Target, a bacterial acyltransferase (possibly a single domain of it): MITPSELISFPGGRLEIGNSVYINRGTTISAFKSVTIGNNCQIGTHCIITDNDLHSAEDHLARPESRPVVIEDDTWLGTRVIVLKGVTIGRGSSIGAGSVVTRSIPRHSIAAGVPARVIRRLETR

Starting binder, a nanobody: QVQLQESGGGLVQAGGSLRLSCAVSGIISRLRHVYWYRQAPGKQRELVAIILYNGDTAYADSAKGRFTISRDNTKNTVYLQMDNLKPEDTAVYYCNADDLAGAYWGQGTQVTVSS

The site combined strand residues of the target, including Ile110, Ile119 and Arg120, with loops bearing Asn24, Gln42, Trp76, Thr79 and Ala97. The nanobody approached it with all three complementarity-determining regions (CDRs). Residues are numbered sequentially along each chain, without an antibody numbering scheme. All structures and outcomes here were computed, and none was measured.

## Round 1: Leu52→Pro

The binder's Leu52, in CDR2, rested against target Ser94 and Ile110. Taken on its own, Leu52→Pro appeared to disfavor predicted binding, and the starting design remained the current lead.

The variant could not be placed reliably on the target. Proline has less reach than leucine and constrains the backbone, either of which may have disturbed the fit against Ile110.

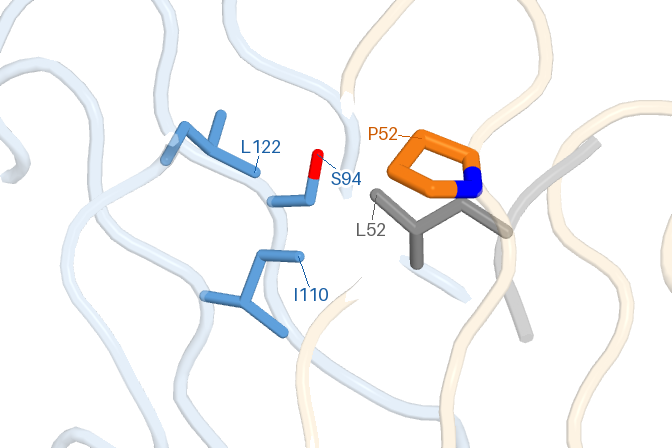
Leu52→Pro beside target Ser94, Ile110 and Leu122, with the old side chain gray, the new one orange and target residues blue. Throughout, dashed lines are the polar contacts of just the one model drawn; the discussion ignores those that don't recur across predictions.

## Round 2: Asp56→Leu and Thr57→Arg

In the binder's CDR2, Asp56 lay against target Leu122 and formed a salt bridge with Arg125, while the Thr57 backbone hydrogen-bonded to target Arg120. The modelled verdict on the pair was a probable loss in affinity, and both were dropped.

No dependable pose emerged. Removing a negative charge and adding a positive one near the target's arginines could have been repulsive, although the mutations' separate effects were unknown.

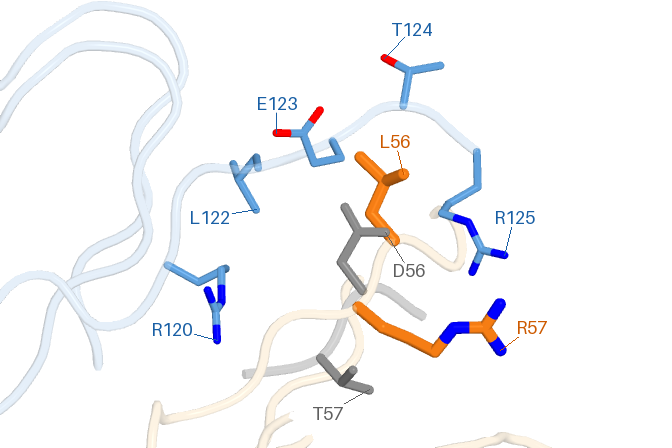
Asp56→Leu and Thr57→Arg near target Arg120, Leu122 and Arg125.

## Round 3: Asp98→Ser

The binder's Asp98, in CDR3, touched target Gly78, Thr79 and Ala97 and hydrogen-bonded to the Thr79 backbone. For Asp98→Ser, predicted binding was lower, so aspartate stayed.

The variant's position was uncertain. Serine is shorter and uncharged, and may have been unable to replace a carboxylate suited to accepting hydrogen bonds from this loop.

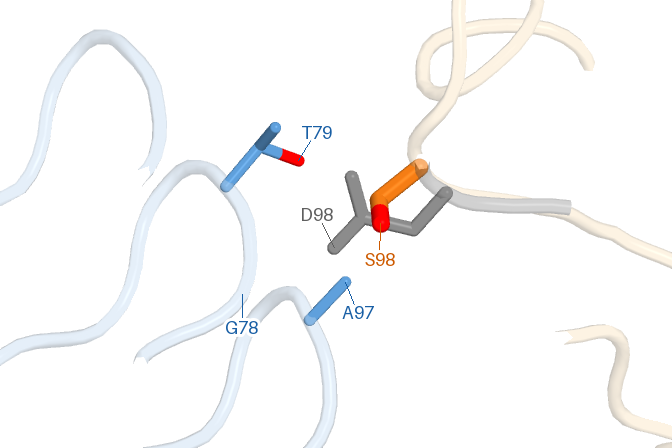
Asp98→Ser, laid onto the earlier pose, with target Gly78, Thr79 and Ala97.

## Round 4: His33→Ile

The binder's His33, in CDR1, sat against target Trp76. Predicted binding by the His33→Ile variant trailed that of the current lead, which was kept.

There was no trustworthy complex to inspect. A flat, polar imidazole may suit the tryptophan's indole ring better than an aliphatic side chain does.

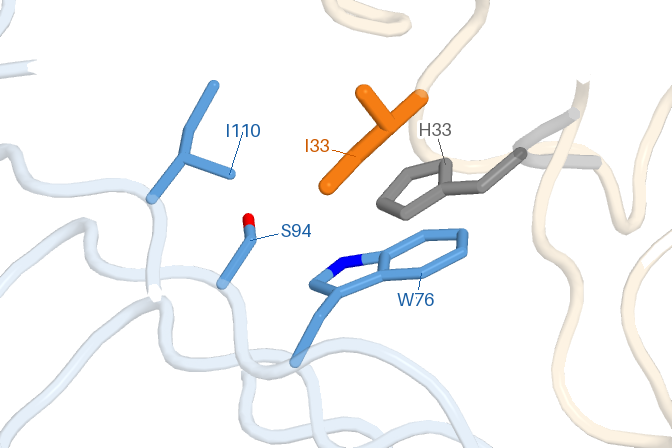
His33→Ile with target Trp76, Ser94 and Ile110.

## Round 5: Leu52→Val

This mutation shortened the binder's side chain facing target Ser94 and Ile110. In the modelled complex, Leu52→Val was an affinity-reducing change and was discarded.

Its pose was unresolved. Since valine and proline both fell short, hydrophobicity alone seemed insufficient, and leucine's length may have mattered.

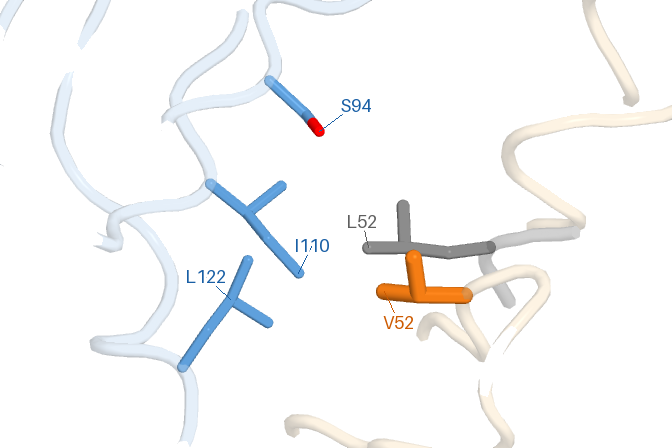
Leu52→Val beside target Ser94, Ile110 and Leu122.

## Round 6: Thr57→Ser and Asp98→Tyr

The binder's Thr57 bonded through its backbone to target Arg120, and its Asp98 to the backbone of target Thr79. Taken together, the mutations appeared to disfavor predicted binding, and neither was retained.

No convincing arrangement was found. Tyrosine, like serine earlier, removed the carboxylate at position 98, and its ring may have crowded the target loop. A contribution from Thr57→Ser could not be excluded.

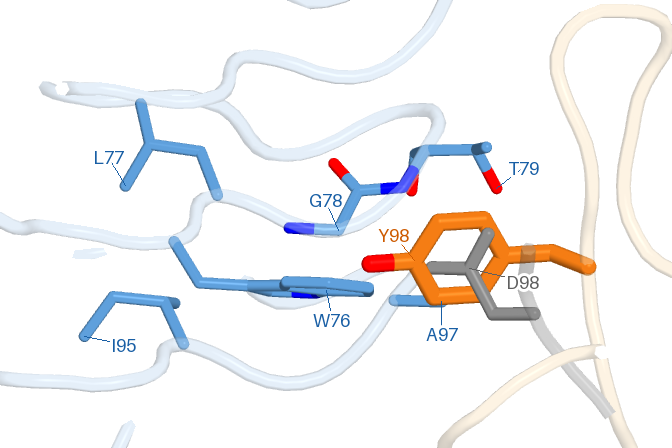
Asp98→Tyr, laid onto the earlier pose, with target Trp76, Gly78, Thr79 and Ala97.

## Round 7: Leu31→Met and Leu52→Asn

The binder's Leu31, in CDR1, only grazed target Trp76, whereas its Leu52 lay firmly against target Ser94 and Ile110. The computed result was a probable loss in affinity, leaving the current lead in place.

The binding geometry was uncertain. A polar amide would be a poor partner for Ile110, consistent with leucine's earlier advantage at position 52, but this round could not apportion the loss.

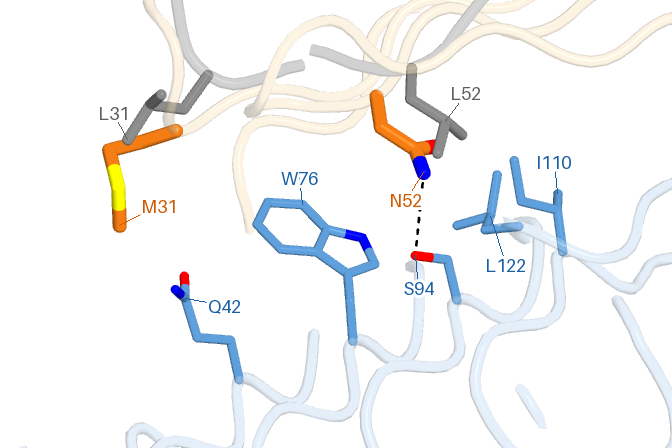
Leu31→Met and Leu52→Asn with target Gln42, Trp76, Ser94 and Ile110.

## Round 8: Gly102→Thr

The binder's Gly102, in CDR3, made only glancing contact with target Thr45 and Thr79. For Gly102→Thr, expected binding was lower, and glycine was kept.

The variant had no reliable pose, and such faint contacts did not explain the loss. Glycine may have permitted a loop shape that branched threonine resisted.

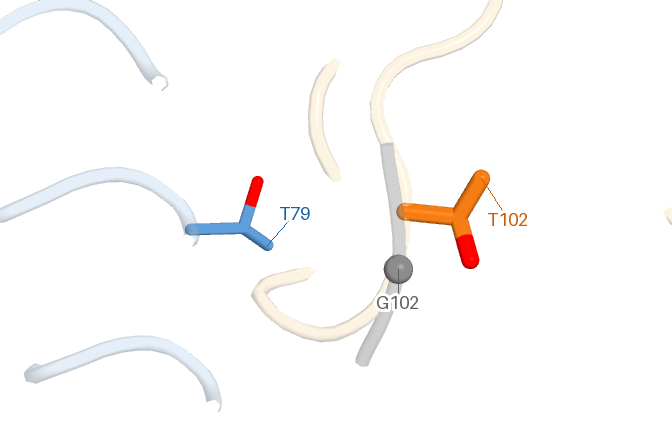
Gly102→Thr beside target Thr79.

## Round 9: Asp56→Tyr and Leu100→Gln

The binder's Asp56 met target Leu122 and Arg125. Its Leu100, in CDR3, nestled against target Gln42, Gly44 and Trp76, with backbone hydrogen bonds to Asn24 and Thr45. Predicted binding by this variant trailed that of the current lead, and it was set aside.

No pose could be trusted. Losing either the charge at position 56 or leucine's nonpolar fit beside Trp76 could have been responsible.

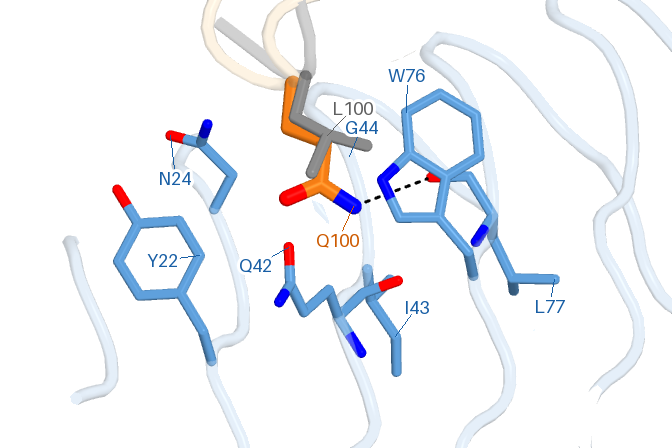
Leu100→Gln among target Asn24, Gln42, Gly44 and Trp76.

## Round 10: Tyr53→Ile and Asp56→Asn

In the binder's CDR2, Tyr53 leaned on target Trp76, and Asp56 paired with target Arg125. Together, the mutations were predicted to reduce affinity and were not carried forward.

The complex was poorly defined. The pair removed both an aromatic partner for the tryptophan and a negative charge near the arginines, so the cause remained ambiguous.

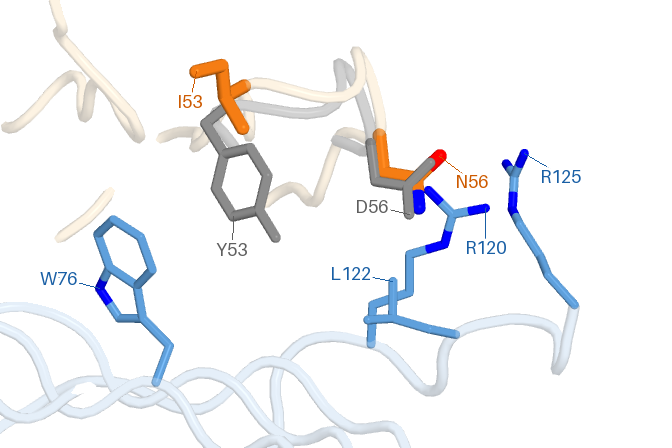
Tyr53→Ile and Asp56→Asn, laid onto the earlier pose, with target Trp76, Arg120 and Arg125.

## Round 11: Tyr59→Phe

The binder's Tyr59, in CDR2, scarcely reached target Ile119. Taken on its own, Tyr59→Phe appeared to disfavor predicted binding, so the current lead stood.

The variant could not be positioned with confidence, and the marginal contact offered no explanation.

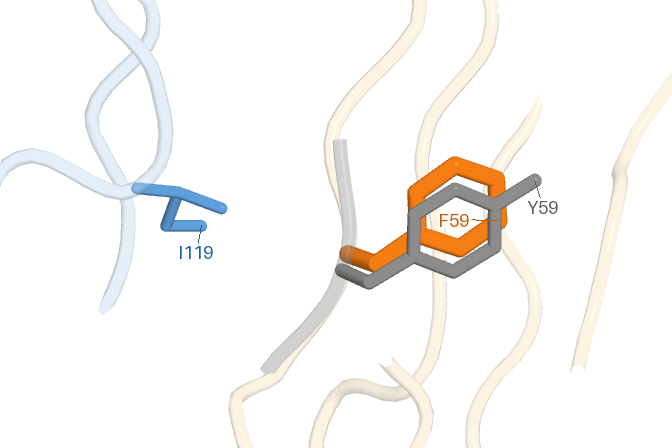
Tyr59→Phe beside target Ile119.

## Round 12: Tyr35→Phe

The binder's Tyr35, in CDR1, lay over target Gly96 and hydrogen-bonded to the backbone of Ala97. The modelled reading of Tyr35→Phe was a probable loss in affinity, and tyrosine stayed.

No firm pose resulted. Phenylalanine kept the ring but lacked the hydroxyl, suggesting that a polar link to the target backbone was useful here.

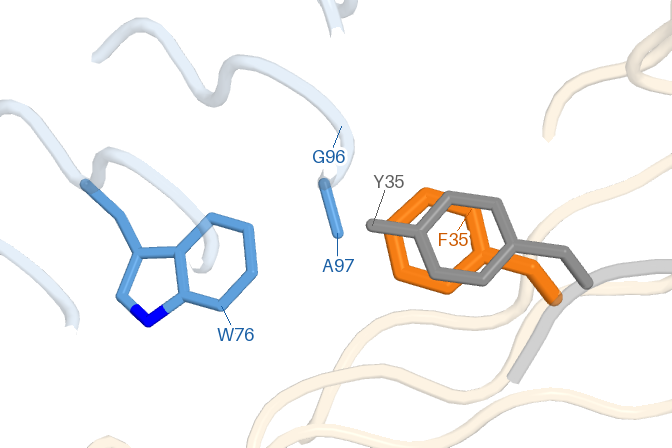
Tyr35→Phe with target Trp76, Gly96 and Ala97.

## Round 13: Leu100→Ile

The binder's Leu100 fitted among target Gln42, Gly44 and Trp76 while its backbone bonded to Asn24 and Thr45. For Leu100→Ile, computed binding was lower, and leucine was retained.

The placement was unreliable. Isoleucine matches leucine in size but branches nearer the backbone, so the site may have required leucine's shape as well as its nonpolar character.

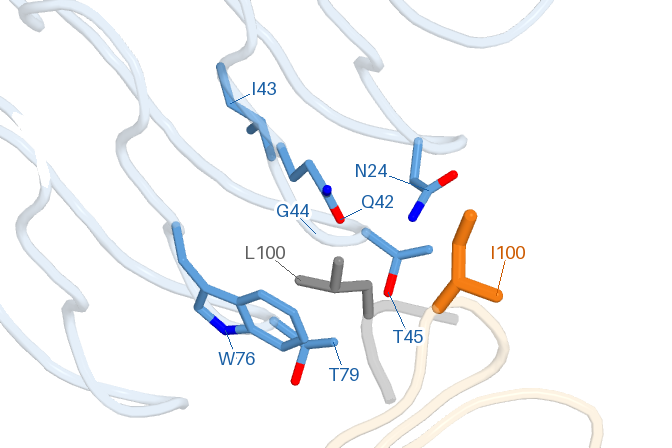
Leu100→Ile, laid onto the earlier pose, with target Asn24, Gln42, Gly44, Thr45 and Trp76.

## Round 14: Ala58→Met

The binder's Ala58, in CDR2, sat against target Arg120. Predicted binding by the Ala58→Met variant fell behind that of the current lead, still the starting design.

The variant found no credible pose. A long side chain may have lacked room where the binder's backbone ran close to the target strand.

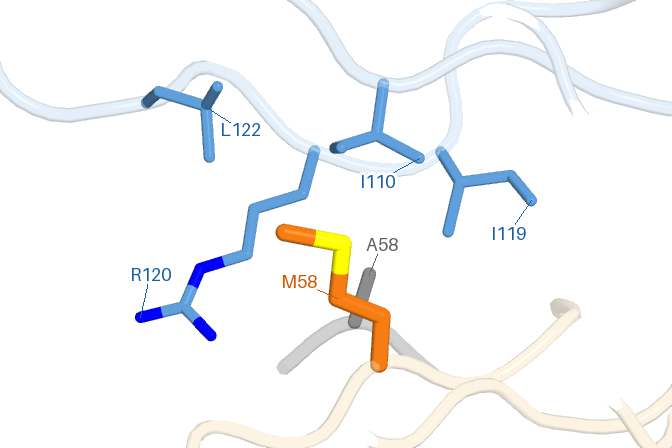
Ala58→Met with target Ile110, Ile119, Arg120 and Leu122.

## Round 15: Arg32→Trp and Tyr59→Ile

The binder's Arg32, in CDR1, just brushed target Trp76, as its Tyr59 did target Ile119. In the modelled complex, the pair was a strongly affinity-enhancing change, and the variant became the current lead.

Both new side chains remained peripheral. Elsewhere, binder Leu31 settled against target Trp76, binder Ala58 reached target Ile110, and binder Asp98 gained a hydrogen bond to target Thr79. The benefit may therefore have come indirectly, through better seating of the loops, and neither mutation could be credited alone.

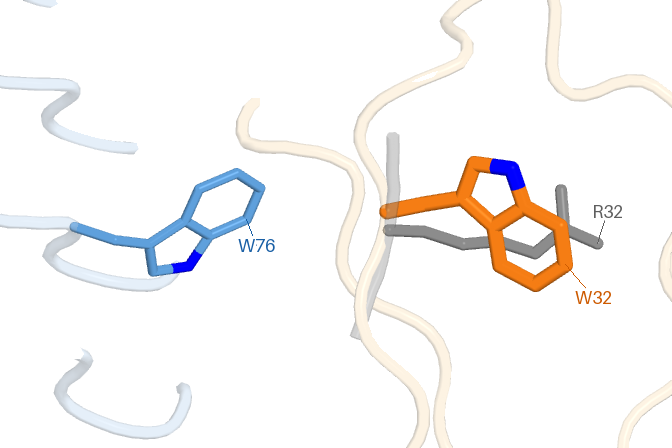
Arg32→Trp beside target Trp76.

## Round 16: Leu31→Met

In the current lead, the binder's Leu31 now rested on target Trp76. Taken on its own, Leu31→Met appeared to favor predicted binding and was carried forward.

Methionine kept the same partner, so the contacts did not explain the gain, though its flexible, sulfur-containing chain may have fitted the indole better. The loss in round 7 could thus have reflected the accompanying Leu52→Asn or the different background.

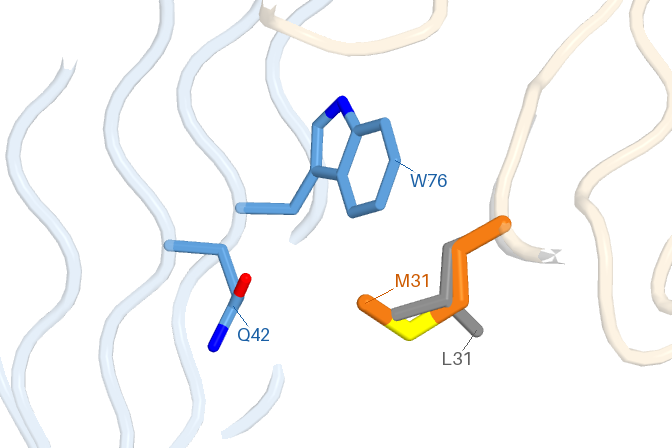
Leu31→Met with target Gln42 and Trp76.

## Round 17: His33→Met

The binder's His33 still lay against target Trp76. The computed verdict on His33→Met was a probable loss in affinity, so histidine remained.

Met33 touched target Trp76, Gly78 and Ile95. The binder's Trp32 gained contact with target Gln42 and Trp76, and its Tyr35 recovered the backbone bond to Ala97, absent in the current lead. However, binder Met31 and Tyr53 lost their hold on Trp76, and binder Ile50 left target Ile110. Those losses may have outweighed the gains, again suggesting that histidine suited this position better than an aliphatic residue.

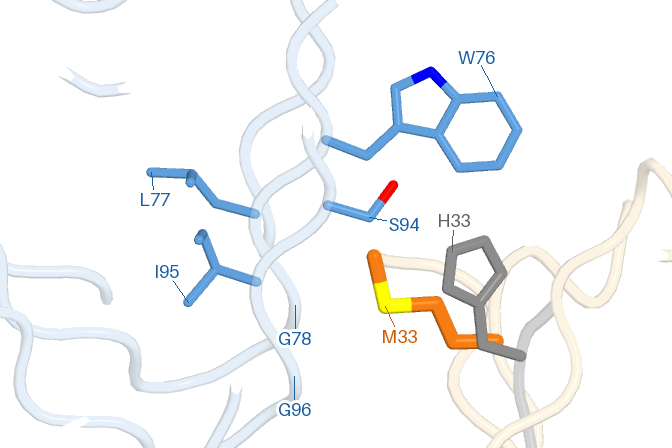
His33→Met with target Trp76, Gly78 and Ile95.

## Round 18: Ala103→Leu

The binder's Ala103, in CDR3, touched target Thr79. For Ala103→Leu, predicted binding was higher, and this variant became the current lead.

Leucine lay against target Ala97 instead. Binder Tyr35 also closed onto Ala97 and regained its backbone hydrogen bond, while binder Asp98 lost contact with target Gly78. The longer nonpolar side chain plausibly improved the enclosure of the target's small alanine.

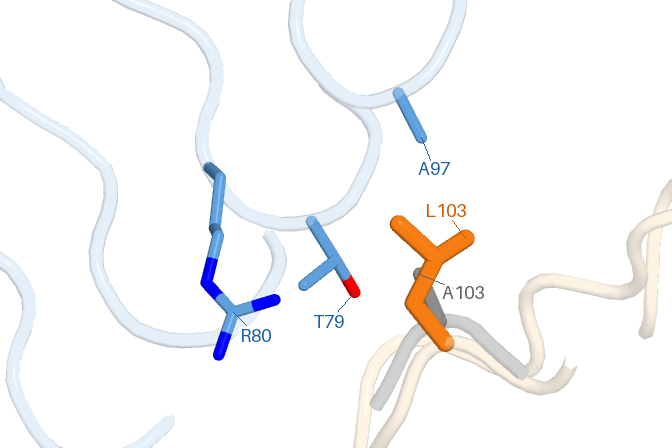
Ala103→Leu with target Thr79, Arg80 and Ala97.

## Round 19: Asp56→Glu

In the current lead, the binder's Asp56 touched target Leu122 but no longer bridged to Arg125. Predicted binding by the Asp56→Glu variant resembled that of the current lead, and aspartate was kept.

Glutamate retained the Leu122 contact and formed a salt bridge with target Arg120, while binder Leu103 picked up target Thr79. Binder Thr57, however, lost a hydrogen bond to Arg120, so the changes may have cancelled out.

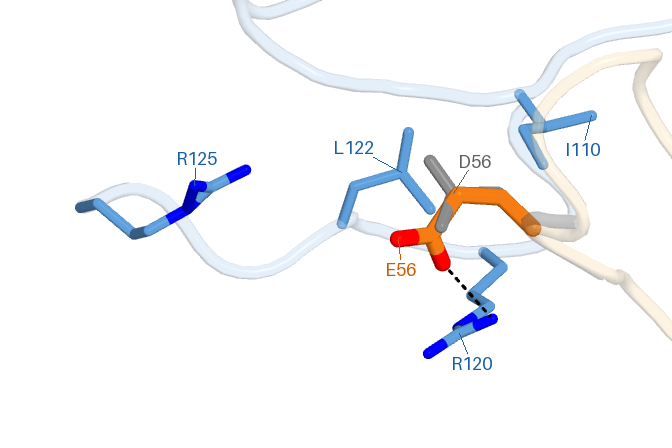
Asp56→Glu with target Arg120, Leu122 and Arg125.

## The resulting design

The best design overall came from round 18 and carried Leu31→Met, Arg32→Trp, Tyr59→Ile and Ala103→Leu. Its modelled interface was confident, and its predicted binding far exceeded that of the start.

Final sequence: QVQLQESGGGLVQAGGSLRLSCAVSGIISRMWHVYWYRQAPGKQRELVAIILYNGDTAIADSAKGRFTISRDNTKNTVYLQMDNLKPEDTAVYYCNADDLAGLYWGQGTQVTVSS

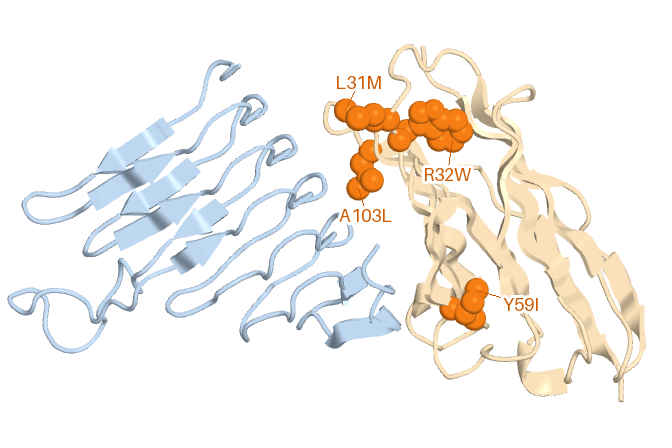
The final complex, with the target pale blue, the binder pale orange and side chains differing from the start as orange spheres.

## What the target preferred

The predictions favored surrounding target Trp76 with binder Met31, His33, Tyr53 and Leu100. Histidine supplied both packing and a hydrogen bond in the final model, and Leu100 also anchored CDR3 through its backbone. At target Thr79 and Ala97, they favored Asp98's carboxylate, Tyr35's hydroxyl and Leu103's nonpolar reach.

Target Ile110 was best served by binder Ile50, Leu52 and a small Ala58, beside Thr57's hydrogen bonds to target Arg120. Either acidic residue suited binder position 56, although neutral replacements were tried only alongside other mutations. The peripheral Trp32 and Ile59 were supported only as a pair.

The predictions argued against aliphatic residues at binder position 33, shorter ones at 52, extra bulk at 58 or 102, and removal of the polar groups at 35 and 98. Even conservative swaps such as Leu100→Ile and Tyr59→Phe were disfavored. Most of these cautions came from uncertain poses in the starting background, making them less secure than the preferences seen in the later complexes.